# Mutating a minibinder against a DUF6883 domain-containing protein

The target is a bacterial DUF6883 domain-containing protein.

Target sequence: MPGLTRIDMVQLQEMHYDPVWYSFVIEGLPLTDMMLPNAERAILDIRKLREYTLNPGHLAGGNKARVFASCLGIGQQDAELLRSACLRAILSNEATEKVADSHGKRYQVDFVMQHQGKSAIVRTGWIIRTGEDVPRLTSCYVRTS

Starting binder sequence: ESKMEKLRKKVFKEIKKRIKKEMKKRGIKKSDKKAVGKVGLEVLEIAMQKYAGKITIRSIAKLQLIAVLEIVN

Folding the sequences together gives this model.
């Protein structure tokens, strides 16, 4: 990205572009436009979000909940908002295929989420289980780097 | 040239043309980088809706950034 990156830093600052959005757009290499297979039929169990991802009391998942609260102002009461955002995002954001295993094919989809004037990149993990053809959410967290 | 590259090229030309049209309608000069940037973001929103599911949001956003920078330079 030599031409875009060098010139764009100065002029994008003058245009007041959201820096989270800008960094997300620039880091995309290469432009594949590959999407999550059968994304329109994806399964997202809201309990994964309400009881784990956004549950500050969860021993293993509490840190994810705190990052969602600090970075986006999203708490446990916002589980359906996050679910809807994830299901919408996988229809228009690229998917990166990850290492498959005996359980199935795995994918990662990142997207920019905005809430309460804050922006962050949310990283979602998906699996298409062996013998199935629809993706199921396996993880959801705010990407801090 | 792949089918996706042809689509990106078409989308880029459409985005750039729409930004220029809106600038002319509102009397925005290319030297007003903040105003051009705002129009660019409005056109981006329209393009993301129009091309949902056909091309990724990141691709459309990158094409819009390139279009804005070509206009102001």
């Amino acid at each position: 990205m030599p031409g875009l990156t060098r010139i764009d830093m100065v002029q994008l600052q003058e245009m007041h572009y959201d820096p989270v959005w800008y960094s997300f757009v620039i880091e995309g290499l290469p432009l594949t436009d590959m999407m999550l297979p059968n994304a329109e039929r994806a399964i997202l169990d809201i309990r994964k979000l309400r009881e784990y991802t956004l549950n500050p009391g969860h021993l293993a998942g509490g840190n994810k909940a705190r990052v969602f609260a600090s970075c986006l102002g999203i708490g446990q009461q916002d589980a359906e908002l996050l679910r809807s955002a994830c299901l919408r995002a996988i229809l228009s954001n690229e998917a990166t295929e990850k290492v498959a295993d005996s359980h199935g094919k795995r994918y990662q989809v990142d997207f920019v989420m905005q809430h309460q004037g804050k922006s962050a990149i949310v990283r979602t993990g998906w699996i298409i289980r062996t013998g199935e053809d629809v993706p199921r959410l396996t993880s959801c967290y705010v990407r801090t780097s | 040239e792949s089918k996706m590259e042809k689509l990106r090229k078409k989308v880029f030309k459409e985005i750039k043309k729409r930004i220029k049209k809106e600038m002319k309608k509102r009397g925005i000069k290319k030297s007003d980088k903040k105003a051009v940037g705002k129009v660019g973001l409005e056109v981006l929103e329209i393009a993301m809706q129009k091309y949902a599911g056909k091309i990724t949001i990141r691709s459309i956003a990158k094409l819009q950034l390139i279009a804005v920078l070509e206009i102001v330079n």

All structures and binding outcomes here are computed predictions, and none comes from an assay.

## I57→Q

I57→Q is a predicted gain for binding. At the start of binder helix 3, I57 rests against target W21 and S92, with a backbone hydrogen bond to S92. Glutamine keeps that bond, gives up the W21 contact and adds hydrogen bonds to target S92 and N93. A polar amide probably suits this polar edge better than a hydrocarbon does. This variant becomes the incumbent, the design on which further mutations are made.

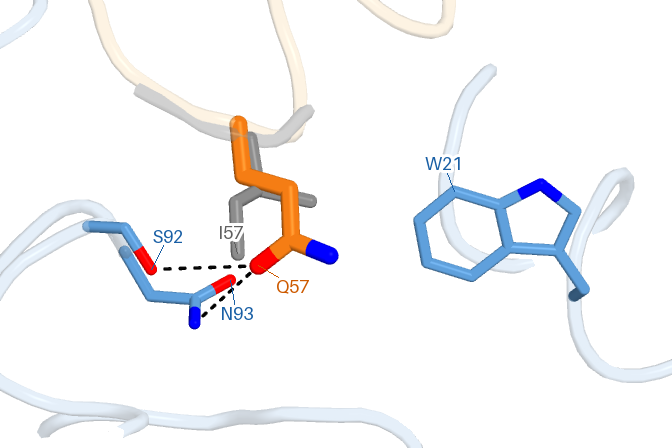
Binder I57→Q with target W21, S92 and N93, showing the old side chain in gray, the new one in orange and target residues in blue. These views use one predicted model apiece and draw its polar contacts as dashes; the description keeps to bonds found in a majority of the models.

## E45→D

If E45→D is made, the binder is expected to bind the target better. Neither acid holds a steady target contact from this helix 2 position. Elsewhere, binder K62 regains a contact with target L31, but the contacts do not clearly explain the gain. The incumbent now carries I57→Q + E45→D.

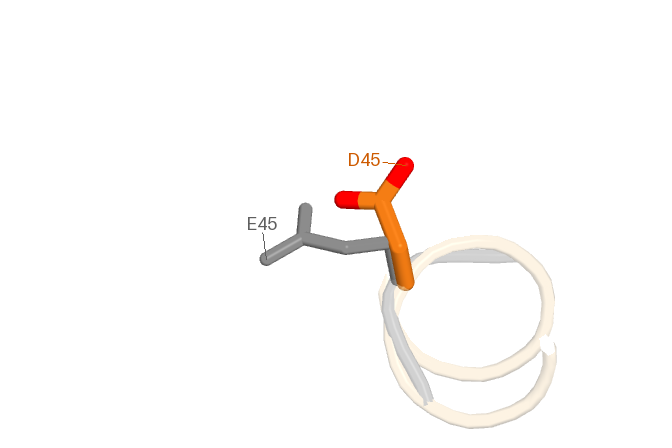
Binder E45→D, with no target residue near enough to draw.

## R58→Y + K62→E

Versus the incumbent, R58→Y + K62→E is predicted to bind far worse. On binder helix 3, R58 hydrogen-bonds to the backbone of target F24, V25 and E27 and forms a salt bridge with target E94. Tyrosine lies against target V25 and L31, but of those polar links it keeps only the one to V25. Binder K62 touches target L31, whereas E62 only grazes target P2 and V25. Removing positive charge near backbone carbonyls and an acid is a plausible cause, though the two mutations share the result. Both are dropped.

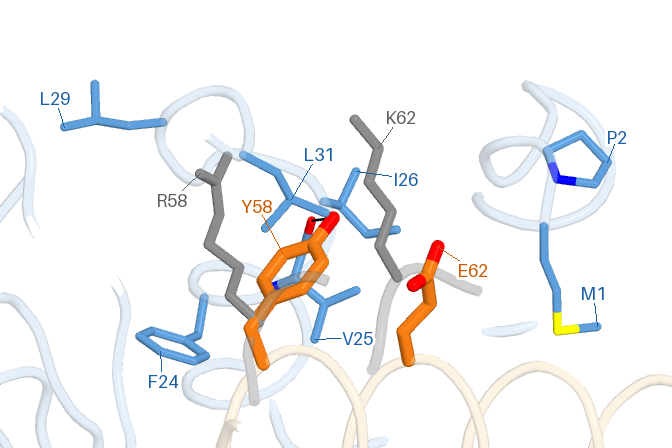
Binder R58→Y + K62→E with target M1, P2, F24, V25, I26, L29 and L31.

## G37→F + M48→H

For the G37→F + M48→H variant, the computed strength of binding shrinks sharply. Both positions are on binder helix 2. The backbone hydrogen bond from G37 to target Y17 gives way to phenyl contacts with target L12 and M15. Nearby, binder K33 loses its salt bridge to target E14, and binder K34 leaves target H16. The ring may dislodge this end of the helix. Position 48 has no steady contact before or after, but a cost from histidine cannot be excluded. The incumbent stays.

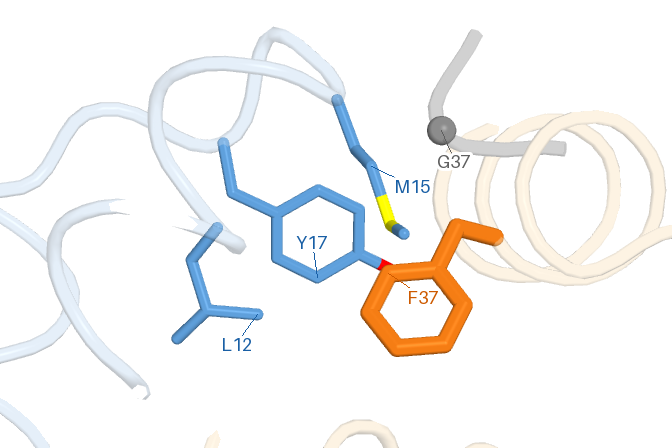
Binder G37→F with target L12, M15 and Y17.

## K33→F + L65→I

Relative to the incumbent, K33→F + L65→I greatly weakens the modelled association with the target. On binder helix 2, F33 touches target E14 and M15 but cannot replace lysine's salt bridge to E14. On helix 3, L65 sits among target Y17, Y22, V25 and I26, and isoleucine trades Y22 and I26 for target L4 and L12. Either the lost charge pair or the altered hydrophobic fit could be responsible. Neither mutation is kept.

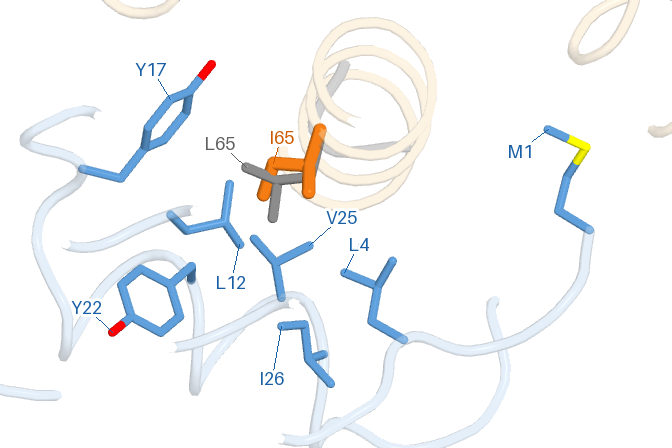
Binder L65→I with target M1, L4, L12, Y17, Y22, V25 and I26.

## L41→E

According to the prediction, L41→E makes the binder much worse at holding the target. Leucine on binder helix 2 leans on target Y17, while glutamate hydrogen-bonds to target Y22 instead. Binder R58 also loses its bond to the target V25 backbone. The new hydrogen bond probably does not repay the cost of drawing a carboxylate out of water and onto this aromatic surface. The incumbent is unchanged.

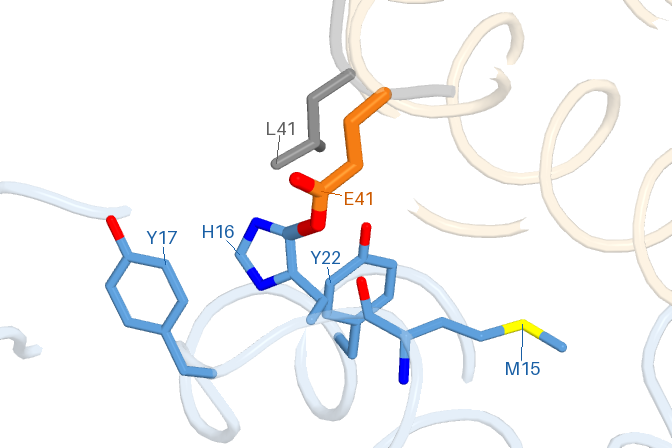
Binder L41→E with target M15, H16, Y17 and Y22.

## R8→L

R8→L is a large predicted loss for binding. From binder helix 1, R8 forms a salt bridge with target D33, lies along target L31 and hydrogen-bonds to its backbone. Leucine makes none of these contacts and touches target M1 instead. This acidic target loop appears to favor a long, positive hydrogen-bond donor. R8 stays.

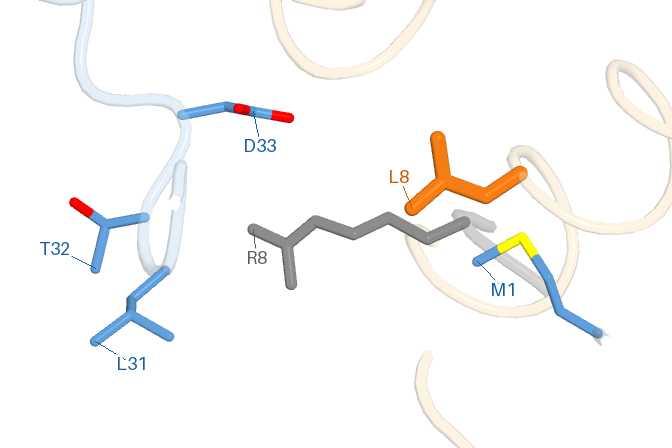
Binder R8→L with target M1, L31, T32 and D33.

## K33→D

If K33→D is made, the binder is expected to bind the target far worse. The helix 2 lysine pairs with target E14, whereas aspartate only touches target M15. The reversal removes a salt bridge and brings like charges near each other, which likely accounts for the drop. The mutation is discarded.

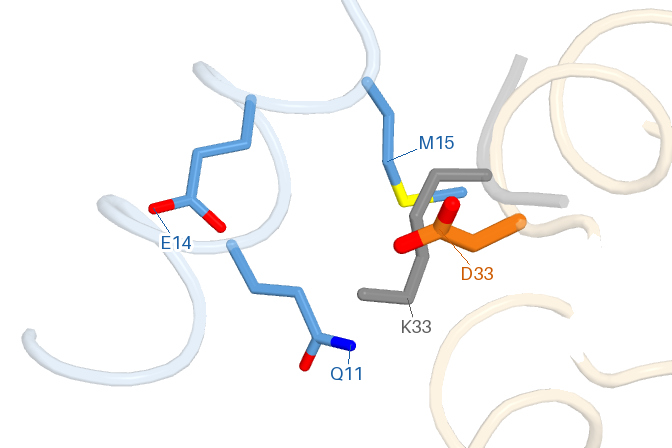
Binder K33→D with target Q11, E14 and M15.

## R58→E

Versus the incumbent, R58→E binds far worse in the prediction. The complex cannot be modelled reliably, so there are no new contacts to read. A glutamate side chain cannot donate arginine's hydrogen bonds to the target backbone, and it would presumably repel target E94. The binder keeps R58.

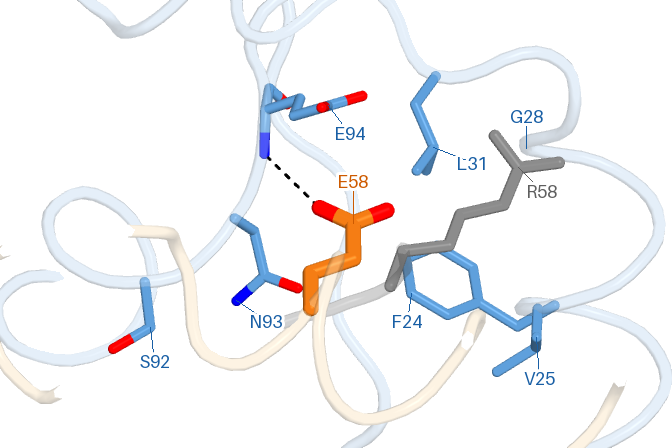
Binder R58→E with target F24, V25, G28, L31, S92, N93 and E94.

## M4→E

For the M4→E variant, the predicted strength of binding shrinks. M4 on binder helix 1 rests against target D33, but glutamate finds no lasting partner. One turn away, binder R8 loses its hold on target L31 and D33. Repulsion between the new acid and target D33 may push the helix off this loop. The incumbent stands.

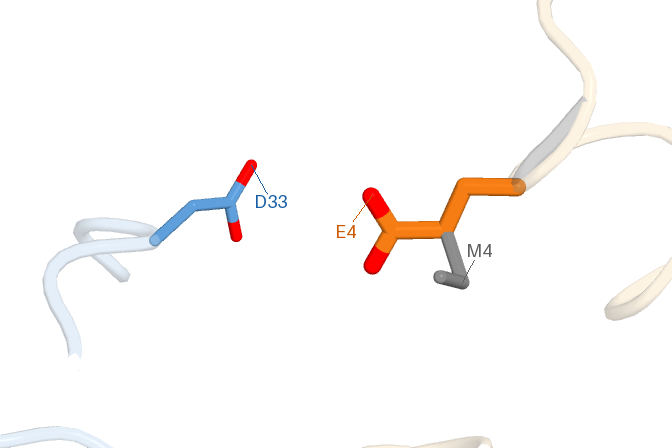
Binder M4→E with target D33, the old binder overlaid on the new pose.

## S59→N

Relative to the incumbent, S59→N weakens the computed association. Serine on binder helix 3 hydrogen-bonds to target D33. Asparagine does too, and also touches target L31 and bonds to the target T32 backbone. However, binder R8 loses its hydrogen bond to target L31, and binder T56 loses its side-chain bond to target D33 and its contact with target M35. The larger residue seems to gain contacts at its neighbors' expense. S59 is retained.

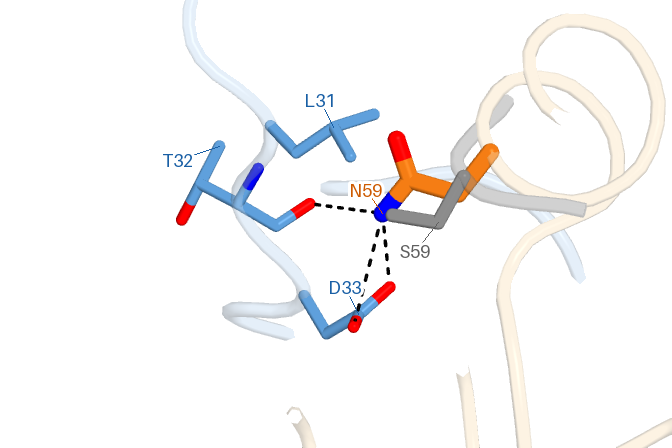
Binder S59→N with target L31, T32 and D33.

## G37→F + T56→S

According to the prediction, G37→F + T56→S makes the binder much worse at holding the target. Binder F37 meets target L12, M15 and Y17, but the backbone bond to Y17 disappears, and binder K33 and K34 again let go of target E14 and H16. In the binder loop before helix 3, S56 preserves threonine's hydrogen bonds to target D33 while leaving target M35 and reaching N93. The recurring disruption on helix 2 casts suspicion on phenylalanine without isolating it. Both mutations are dropped.

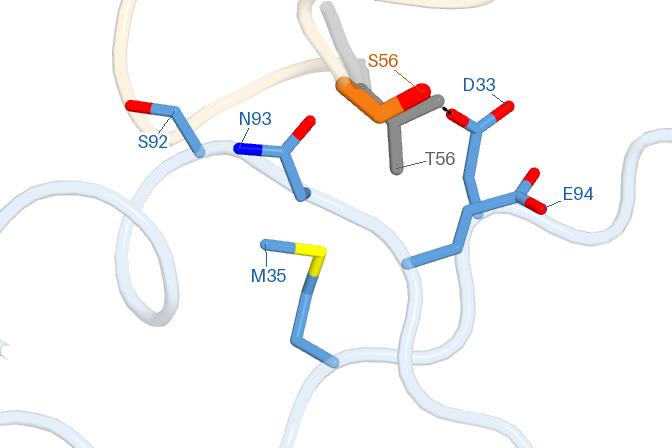
Binder T56→S with target D33, M35, S92, N93 and E94.

## L65→F

L65→F is a large loss for modelled binding. On binder helix 3, phenylalanine keeps leucine's contacts with target Y17, Y22 and V25 and exchanges target I26 for L12. Binder K33 also sits less closely against target E14. These modest changes do not explain so large a drop, although a rigid ring may fit this hydrophobic patch poorly. L65 stays.

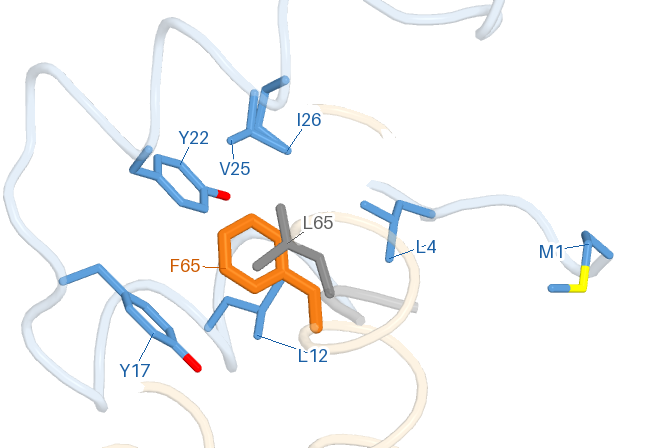
Binder L65→F with target M1, L4, L12, Y17, Y22, V25 and I26.

## K62→I

If K62→I is made, the binder is predicted to bind the target worse. Lysine on binder helix 3 touches target L31, and isoleucine adds target L4, V25 and L29. Meanwhile, binder R58 loses its hydrogen bond to target V25, binder L65 comes off the same residue, and binder L69 leaves target L12. The branched side chain may improve its own packing while unsettling the rest of the helix. The incumbent holds.

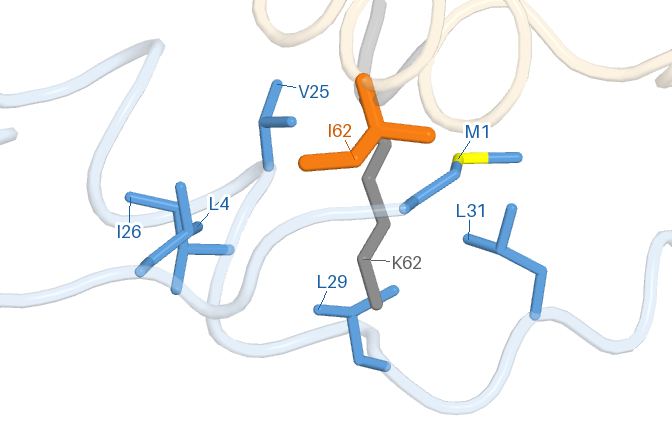
Binder K62→I with target M1, L4, V25, I26, L29 and L31.

## G37→M + L41→K

Versus the incumbent, G37→M + L41→K is predicted to bind better. On binder helix 2, M37 lies across target M15 and Y17 in place of glycine's backbone bond. Binder position 41 leaves target Y17, with the lysine running along target W21 and hydrogen-bonding to target Q114. Flexible methionine plausibly adapts to the nonpolar surface, while lysine offers both a hydrocarbon stem for the ring and a polar tip for the amide.

The whole binder shifts: its K33 and K34 pick up target M15, while its M4 leaves target D33 and its R8 leaves target L31. Neither mutation can take the credit alone. Both join I57→Q + E45→D in the new incumbent.

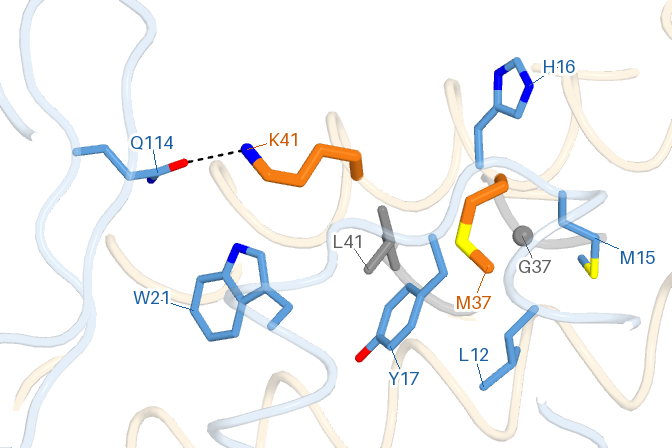
Binder G37→M + L41→K with target L12, M15, H16, Y17, W21 and Q114.

## M37→F

For the M37→F variant, the computed strength of binding shrinks. The helix 2 phenylalanine keeps methionine's contacts with target M15 and Y17 and adds L12. However, binder K34 comes away from target E14 and H16, and binder D45 loses a hydrogen bond to target Q114 that it makes in the shifted pose. With the mutation now tested alone, the likely reading is that a stiff ring here disturbs the seating of the helix. M37 is kept.

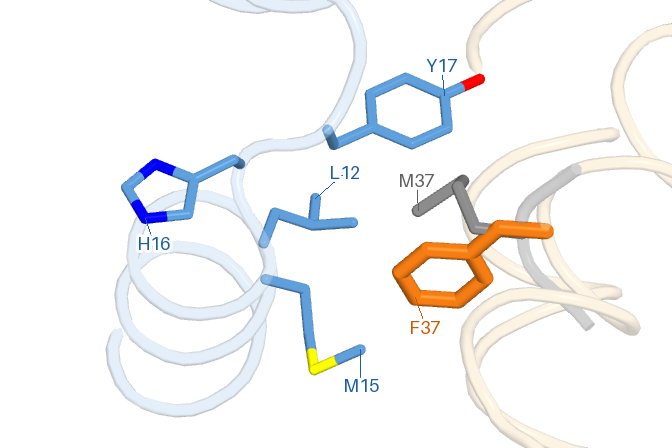
Binder M37→F with target L12, M15, H16 and Y17.

## R58→H

Relative to the incumbent, R58→H weakens the predicted association. Histidine on binder helix 3 still touches target F24 and reaches L31, but it lacks arginine's bond to the F24 backbone and its salt bridge to target E94. Binder K41 also loses its bond to target Q114. As with tyrosine and glutamate, the missing feature seems to be reach combined with positive charge. R58 remains.

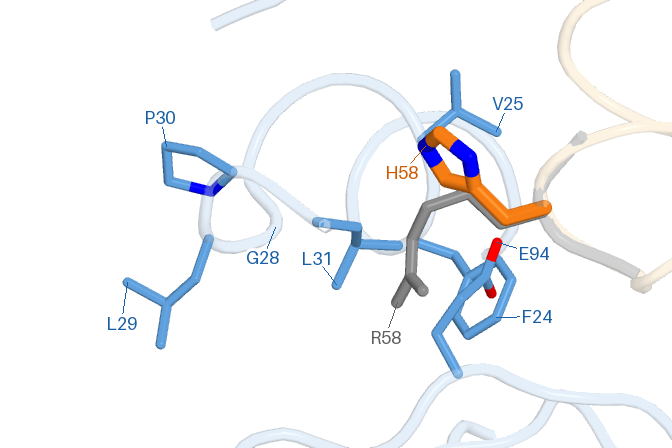
Binder R58→H with target F24, V25, G28, L29, P30, L31 and E94.

## M37→F + T56→S

According to the prediction, M37→F + T56→S makes the binder far worse at holding the target. Binder F37 again adds target L12, as binder K34 loses target E14 and binder K41 loses target Q114. In the binder loop, T56 fits against target S92, N93 and E94. Serine keeps the hydrogen bond to E94 and gains a backbone bond to S92, but stays closely packed only with N93. Because M37→F alone costs less, serine appears to add a penalty in this pairing, perhaps through the missing methyl group. Neither mutation is adopted.

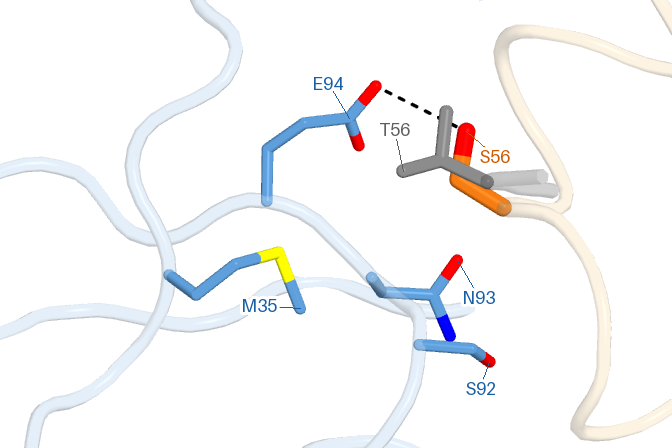
Binder T56→S with target M35, S92, N93 and E94.

## G37→M + L41→K + E45→D + I57→Q

The best design overall carries these four mutations. It is predicted to bind far better than the starting binder, and its interface is modelled with confidence.

Final binder sequence: ESKMEKLRKKVFKEIKKRIKKEMKKRGIKKSDKKAVMKVGKEVLDIAMQKYAGKITQRSIAKLQLIAVLEIVN

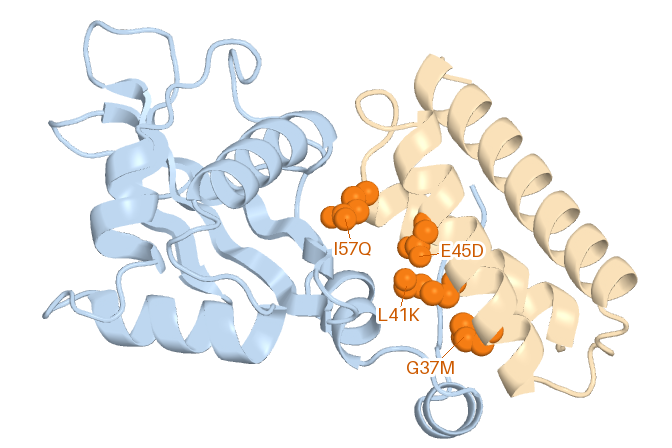
The whole final complex, with the target in pale blue, the binder in pale orange and the side chains that differ from the start as orange spheres.

On binder helix 3, the predictions favor arginine at 58, where it links the target's F24 backbone and E94. They favor glutamine at 57, which in the final pose lies against target W21 and F24 and bonds to the backbones of target S92 and V112. Lysine at 62 and leucine at 65 cover the hydrophobic surface around target L4, Y17 and V25. In the preceding binder loop, threonine at 56 appears preferable to serine.

On binder helix 2, they favor methionine at 37 together with lysine at 41, spanning target M15, Y17, W21 and Q114, along with aspartate at 45, which ends up bonded to Q114. Lysine is preferred at binder 33, although its salt bridge to target E14 belongs to the earlier pose. On helix 1, they favor arginine at 8, opposite target D33.

The predictions disfavor acids at binder positions 4, 33, 41 and 58, and phenylalanine at 37 or 65. They also disfavor side chains that gain contacts while their neighbors lose them, as asparagine at 59 and isoleucine at 62 do.